Nanobody design against a Bacillus DUF1934 domain-containing protein

The target, a DUF1934 domain-containing protein from Bacillus: MMKNGVPVQIHVHNVIQQGDDQNVIEFWTTGYYSTKDGATYIQYEEEHDFGHVKSLLKWTENELYIMRSGAVKMRQRFIEQQQTISNYETQYGTFRLATLTKSLGISTNQTDNRGTLKVHYDLNIGEEKHVHTLTIEYKEEQS

The starting nanobody, numbered sequentially like the target: QVQLQESGGGLVQAGGSLRLSCAASGNNNLRLYAGWYRQAPGKEREFVAAITIYGLTGYADSVKGRFTISRDNAKNTVYLQMNSLKPEDTAVYYCASGRGKYWGQGTQVTVSS

All structures and effects on binding described here are computed by a model, and none is measured.

Variant 1. Y33V, in the binder's CDR1, is computed to be unfavorable relative to the starting design. Y33 rests against D49 in a target loop, and with valine the model finds no reliable binding position. A short, branched side chain probably cannot reach across the space that the ring fills.

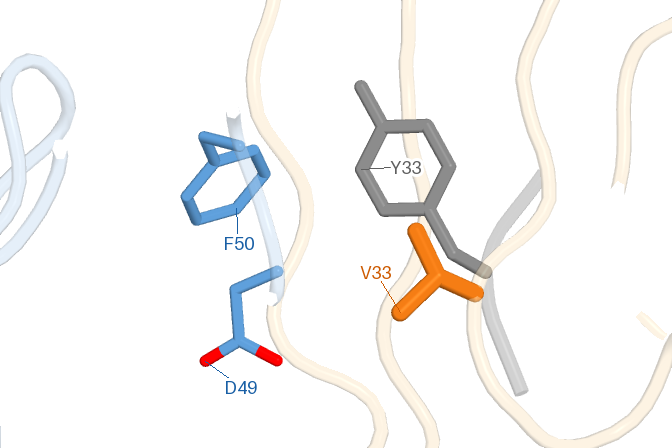
Y33V near target D49 and F50, with the old side chain in gray, the new one in orange and target residues in blue. In every panel, a dashed line is a polar contact in that particular model; the text goes by what most predictions agree on, which may be fewer bonds.

Variant 2. Y54M, in CDR2, is computed to be neutral, so the starting design remains the current lead. Tyrosine touches target L123, I125, H130 and H132, whereas methionine keeps only I125 and H130. Binder A50 also loses contact with target F50. A flexible nonpolar chain seems to cover enough of this patch to stand in for the ring.

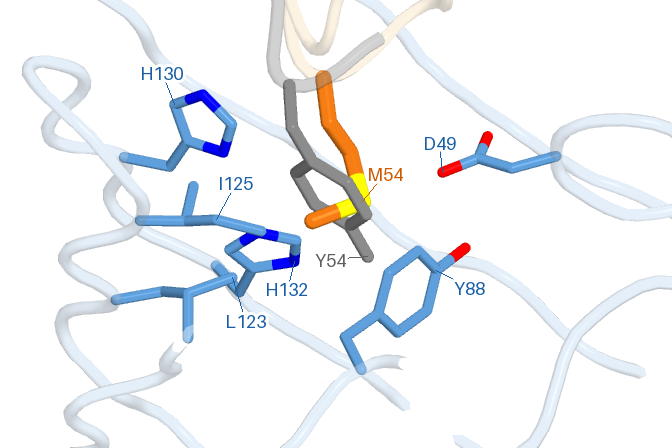
Y54M among target D49, Y88, L123, I125, H130 and H132.

Variant 3. The CDR2 replacement T52Y is computed to be strongly unfavorable. The small threonine fits against target D49 and F50, and the tyrosine variant cannot be placed with confidence. There is probably too little room for a ring beside this loop.

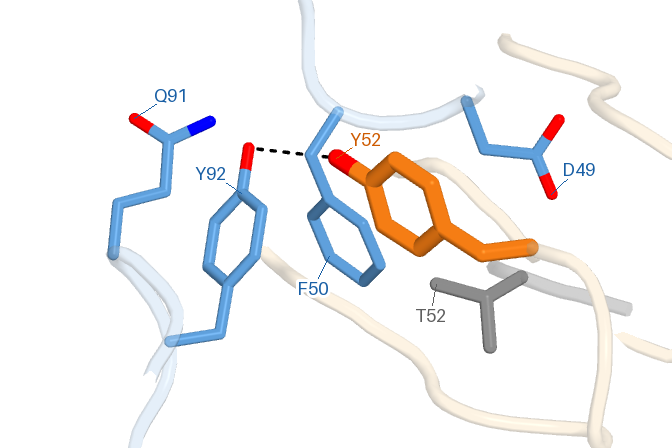
T52Y with target D49, F50, Q91 and Y92.

Variant 4. For L56N, also in CDR2, the computed effect is unfavorable. Leucine sits against a hydrophobic cluster formed by target Y88, F95 and I125, and asparagine leaves the binding position uncertain. An amide is similar in size, but burying it here would likely cost hydrogen bonds to water with little in return.

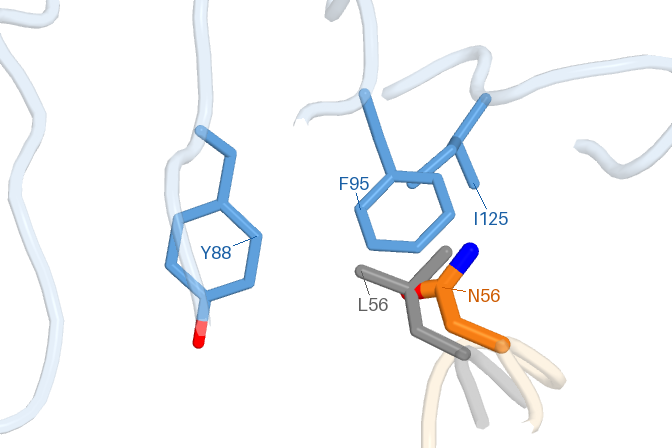
L56N beside target Y88, F95 and I125.

Variant 5. R99N, in CDR3, is computed to be unfavorable as well. Arginine hydrogen-bonds to the backbone of target E47, lies against H48 and forms a salt bridge with D49. With asparagine, no dependable arrangement of the complex emerges. The replacement removes length and charge together, so this variant cannot tell us which matters.

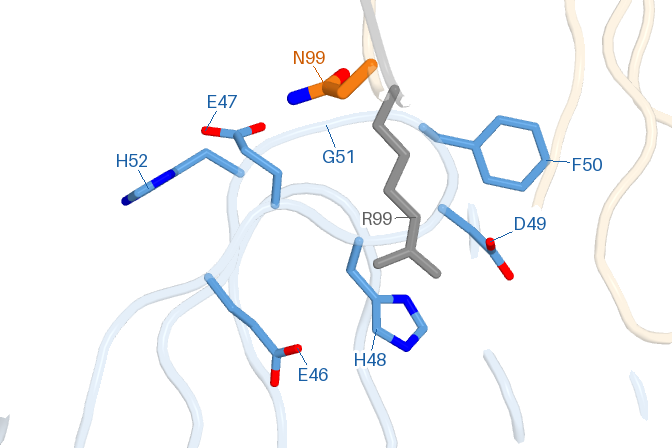
R99N, overlaid on the earlier design's pose, with target residues E46 through H52.

Variant 6. N28A, in CDR1, is computed to be favorable and becomes the current lead. Neither asparagine nor alanine makes lasting contact with the target, so the contacts do not explain the gain. An indirect effect on the shape of CDR1 is one possibility.

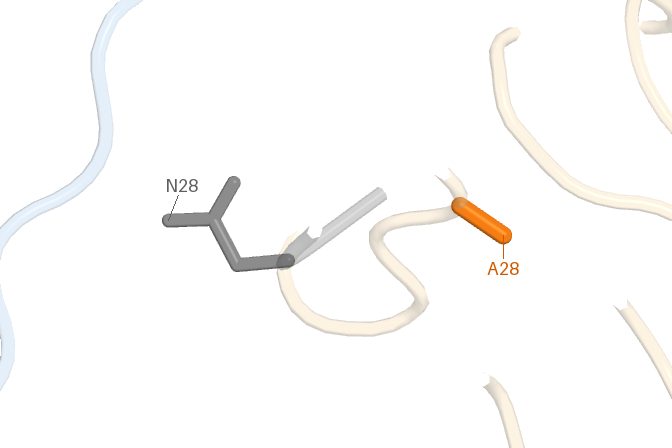
N28A, with the old binder overlaid on the new pose and no target residue near enough to draw.

Variant 7. On this new lead, the CDR2 replacement I53L is computed to be unfavorable. Both isomers touch target I16, and binder Y54 even gains a contact with target Y88. The contacts offer no clear reason for the loss, though isoleucine's branch close to the backbone may suit the site better.

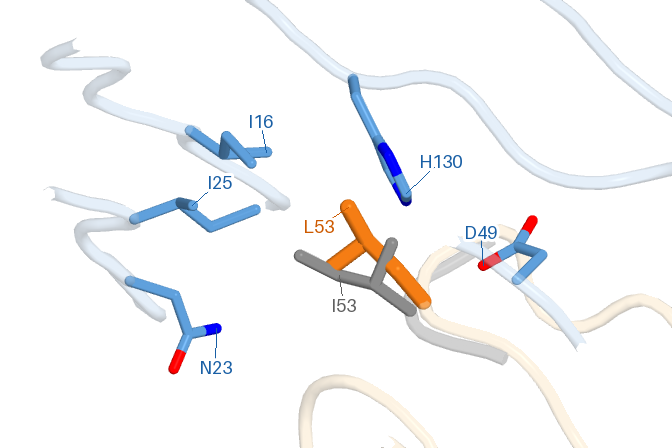
I53L with target I16, N23, I25, D49 and H130.

Variant 8. An unfavorable result is computed for L32H in CDR1. Leucine in the current lead spans N23 and I25 on a target strand, while histidine reaches only N23. Binder Y54 picks up target D49, but this apparently does not make up for losing the nonpolar pairing with I25.

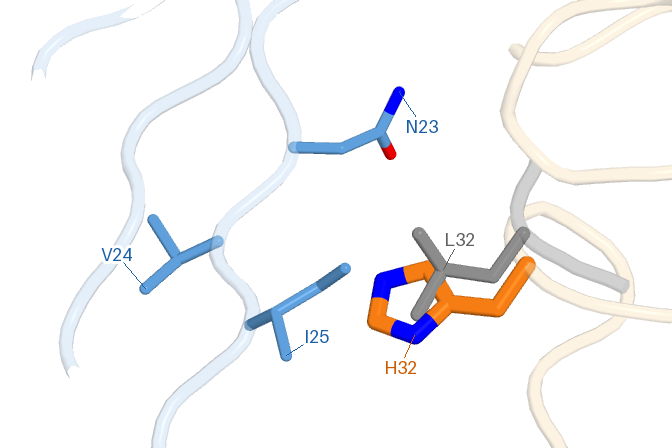
L32H beside target N23, V24 and I25.

Variant 9. Y33K is computed to be unfavorable. The binder's tyrosine now lies against both D49 and F50 of the target, whereas lysine only grazes the stretch from H48 to G51. A positive charge near an aspartate looks attractive, but a thin, flexible chain seems a poor substitute for a broad ring.

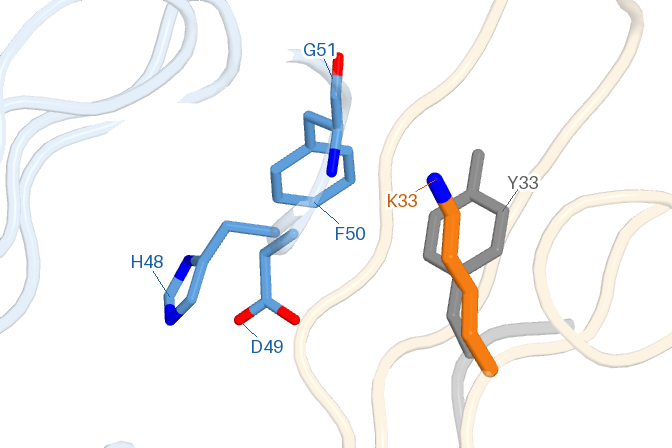
Y33K with target H48, D49, F50 and G51.

Variant 10. With L56I the computed change is favorable, and the current lead now carries N28A and L56I. Isoleucine keeps leucine's contacts with target Y88, F95 and I125 and adds F50. Binder Y33 also gains a hydrogen bond to the backbone of target F50. Moving the branch probably improves the fit between the hydrophobic cluster and that loop. Note that exchanging the same isomers can matter without any change in size or polarity.

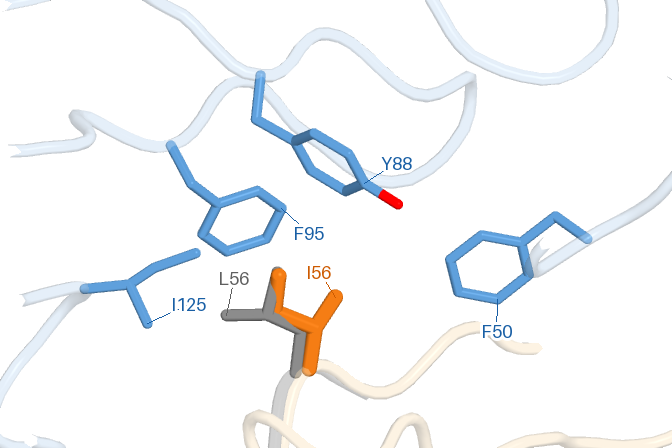
L56I among target F50, Y88, F95 and I125.

Variant 11. L32P is computed to be unfavorable. Leucine's packing against target N23 and I25 gives way to faint contact with I25 and D49. Next door, binder R31 still touches target N23 but loses its hydrogen bond to it. Proline is shorter and restricts the backbone, which may disturb how CDR1 meets the strand. Like histidine, it fails to cover I25 well.

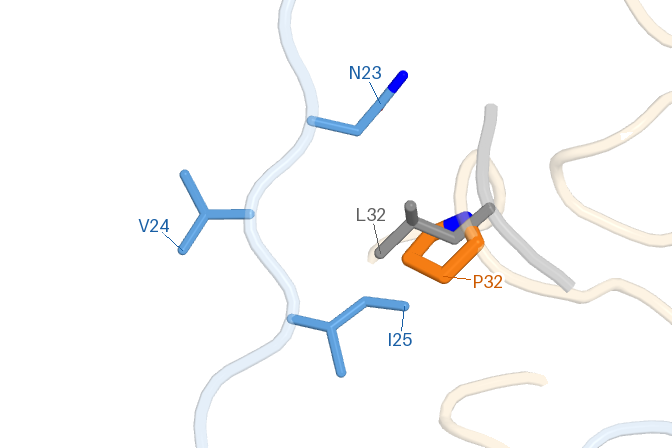
L32P beside target N23, V24 and I25.

Variant 12. Y33K, made this time on the lead containing I56, is again computed to be unfavorable. Tyrosine's packing against target D49 and F50 and its hydrogen bond to the F50 backbone are exchanged for glancing contacts with H48, F50 and G51. The hydrogen bond from binder R31 to target N23 also disappears. The preference for tyrosine thus holds in both backgrounds.

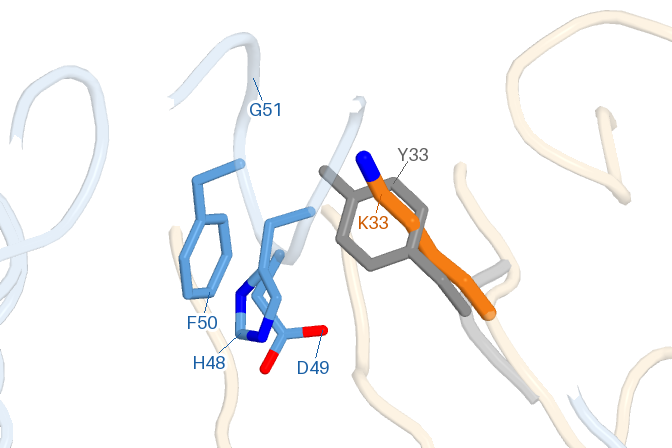
Y33K in the I56 background, with target H48, D49, F50 and G51.

Variant 13. For I56P, the computed outcome is strongly unfavorable. Proline retains target F95 and I125 but loses F50 and Y88, and the nanobody shifts on the target. Binder I53 gains contacts with target N23 and I25 and a backbone hydrogen bond to D49, while binder N29, R31 and L32 all lose their interactions with N23. A constrained backbone and a smaller side chain in CDR2 plausibly unsettle CDR1 too.

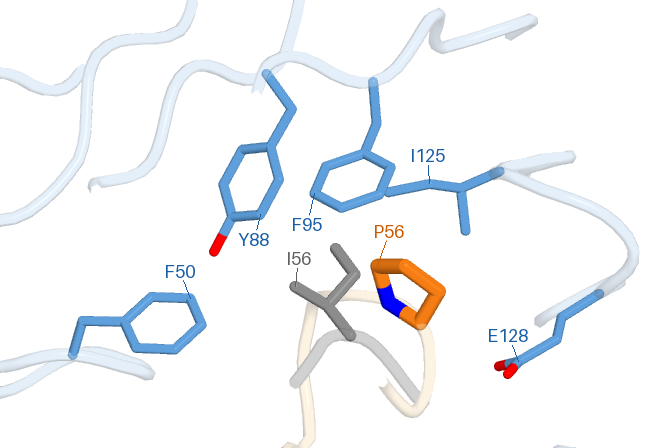
I56P with target F50, Y88, F95, I125 and E128.

Variant 14. Y33E is computed to be strongly unfavorable. Tyrosine's ring and its hydrogen bond to the target F50 backbone are removed, and the model no longer settles on a trustworthy complex. Glutamate would bring a negative charge near target D49 and E47. Repulsion may therefore add to the loss of the ring that valine and lysine also suffer.

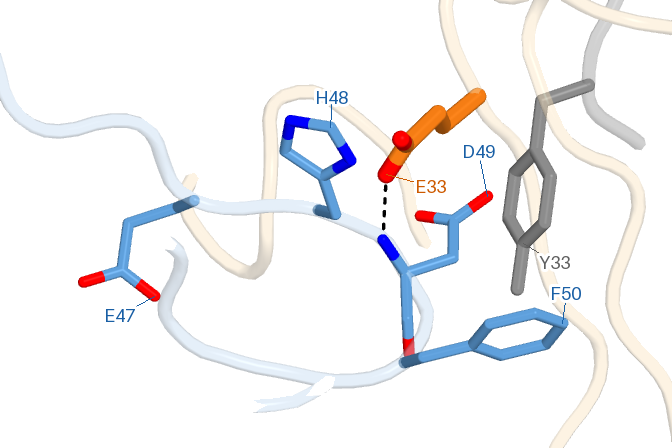
Y33E near target E47, H48, D49 and F50.

Variant 15. The replacement I56Y is computed to be unfavorable. Tyrosine keeps target F95 and I125 and hydrogen-bonds to the R96 backbone, but gives up F50 and Y88. Binder F47 and Y54 pick up those aromatic residues, respectively, although Y54 loses target H130. The hydrogen bonds from binder R31 to target N23 and from Y33 to the F50 backbone are lost too. The ring appears too bulky to sit where isoleucine does, and its new hydrogen bond does not compensate.

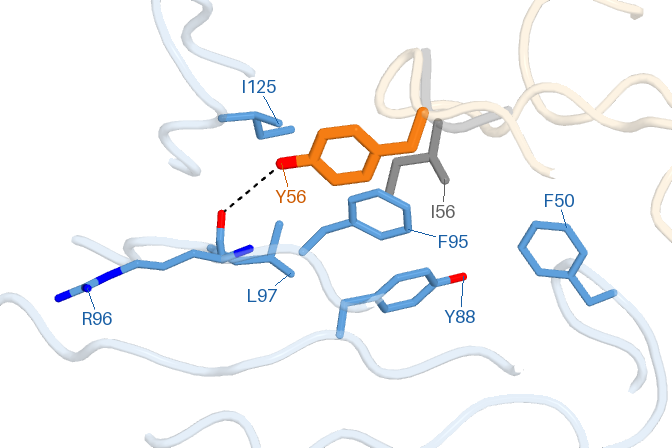
I56Y with target F50, Y88, F95, R96, L97 and I125.

Variant 16. R99Y is computed to be favorable and becomes the current lead. Tyrosine lies against target E47 and H48, as arginine does, but lacks the hydrogen bond to the E47 backbone and the salt bridge with D49. The positive charge is therefore dispensable in the model. Taken with R99N, this suggests that the position needs a side chain large enough to cover E47 and H48, which a rigid ring may do at less cost than a flexible, charged chain.

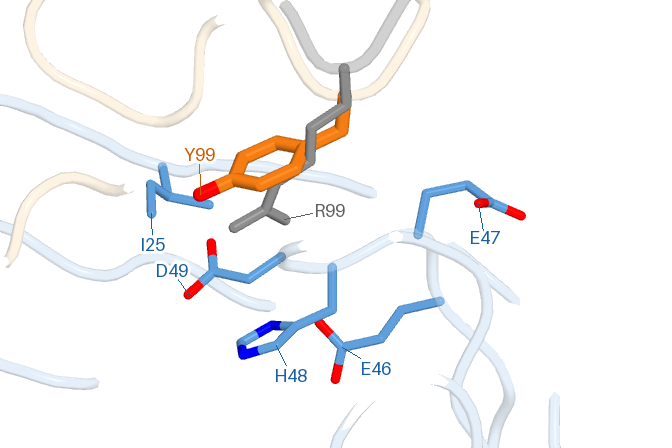
R99Y with target I25, E46, E47, H48 and D49.

This last variant is the best design overall. It carries N28A, L56I and R99Y, its interface is modelled with confidence, and its predicted binding is much better than that of the starting design.

The final nanobody sequence: QVQLQESGGGLVQAGGSLRLSCAASGNANLRLYAGWYRQAPGKEREFVAAITIYGITGYADSVKGRFTISRDNAKNTVYLQMNSLKPEDTAVYYCASGYGKYWGQGTQVTVSS

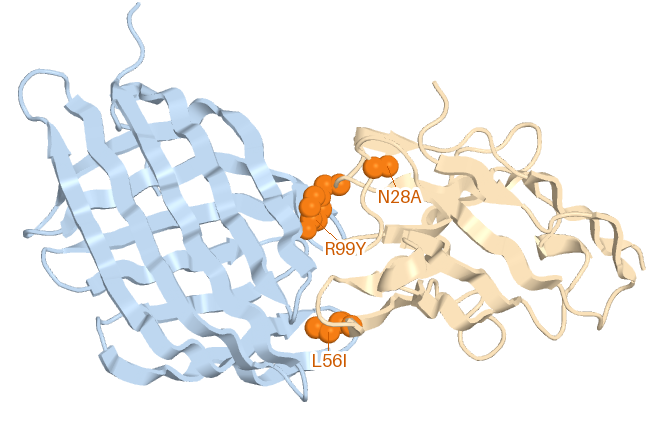
The final complex, with the target in pale blue, the binder in pale orange and the side chains that differ from the start as orange spheres.

What the predictions favor against this target is mainly a close fit around its D49–F50 loop and the neighboring nonpolar surface. Binder position 33 does best with tyrosine, which covers that loop and hydrogen-bonds to its backbone. Position 52 favors the small threonine, with binder A50 also touching target F50. Position 56 needs a medium-sized aliphatic side chain against target F50, Y88 and F95, with isoleucine preferred to leucine. Position 53 prefers isoleucine near target I16, while position 54 accepts tyrosine or methionine over I125 and H130.

Around this center, the predictions favor leucine at binder position 32 against target N23 and I25, accompanied by hydrogen bonds from binder N29 and R31 to N23. They also favor a large side chain at 99, tyrosine above arginine, over target E47 and H48. Alanine at 28 helps without a steady contact. The replacements to avoid are small or charged residues at 33, especially glutamate, a bulky ring at 52, histidine or proline at 32, asparagine at 99, and asparagine, tyrosine or above all proline at 56.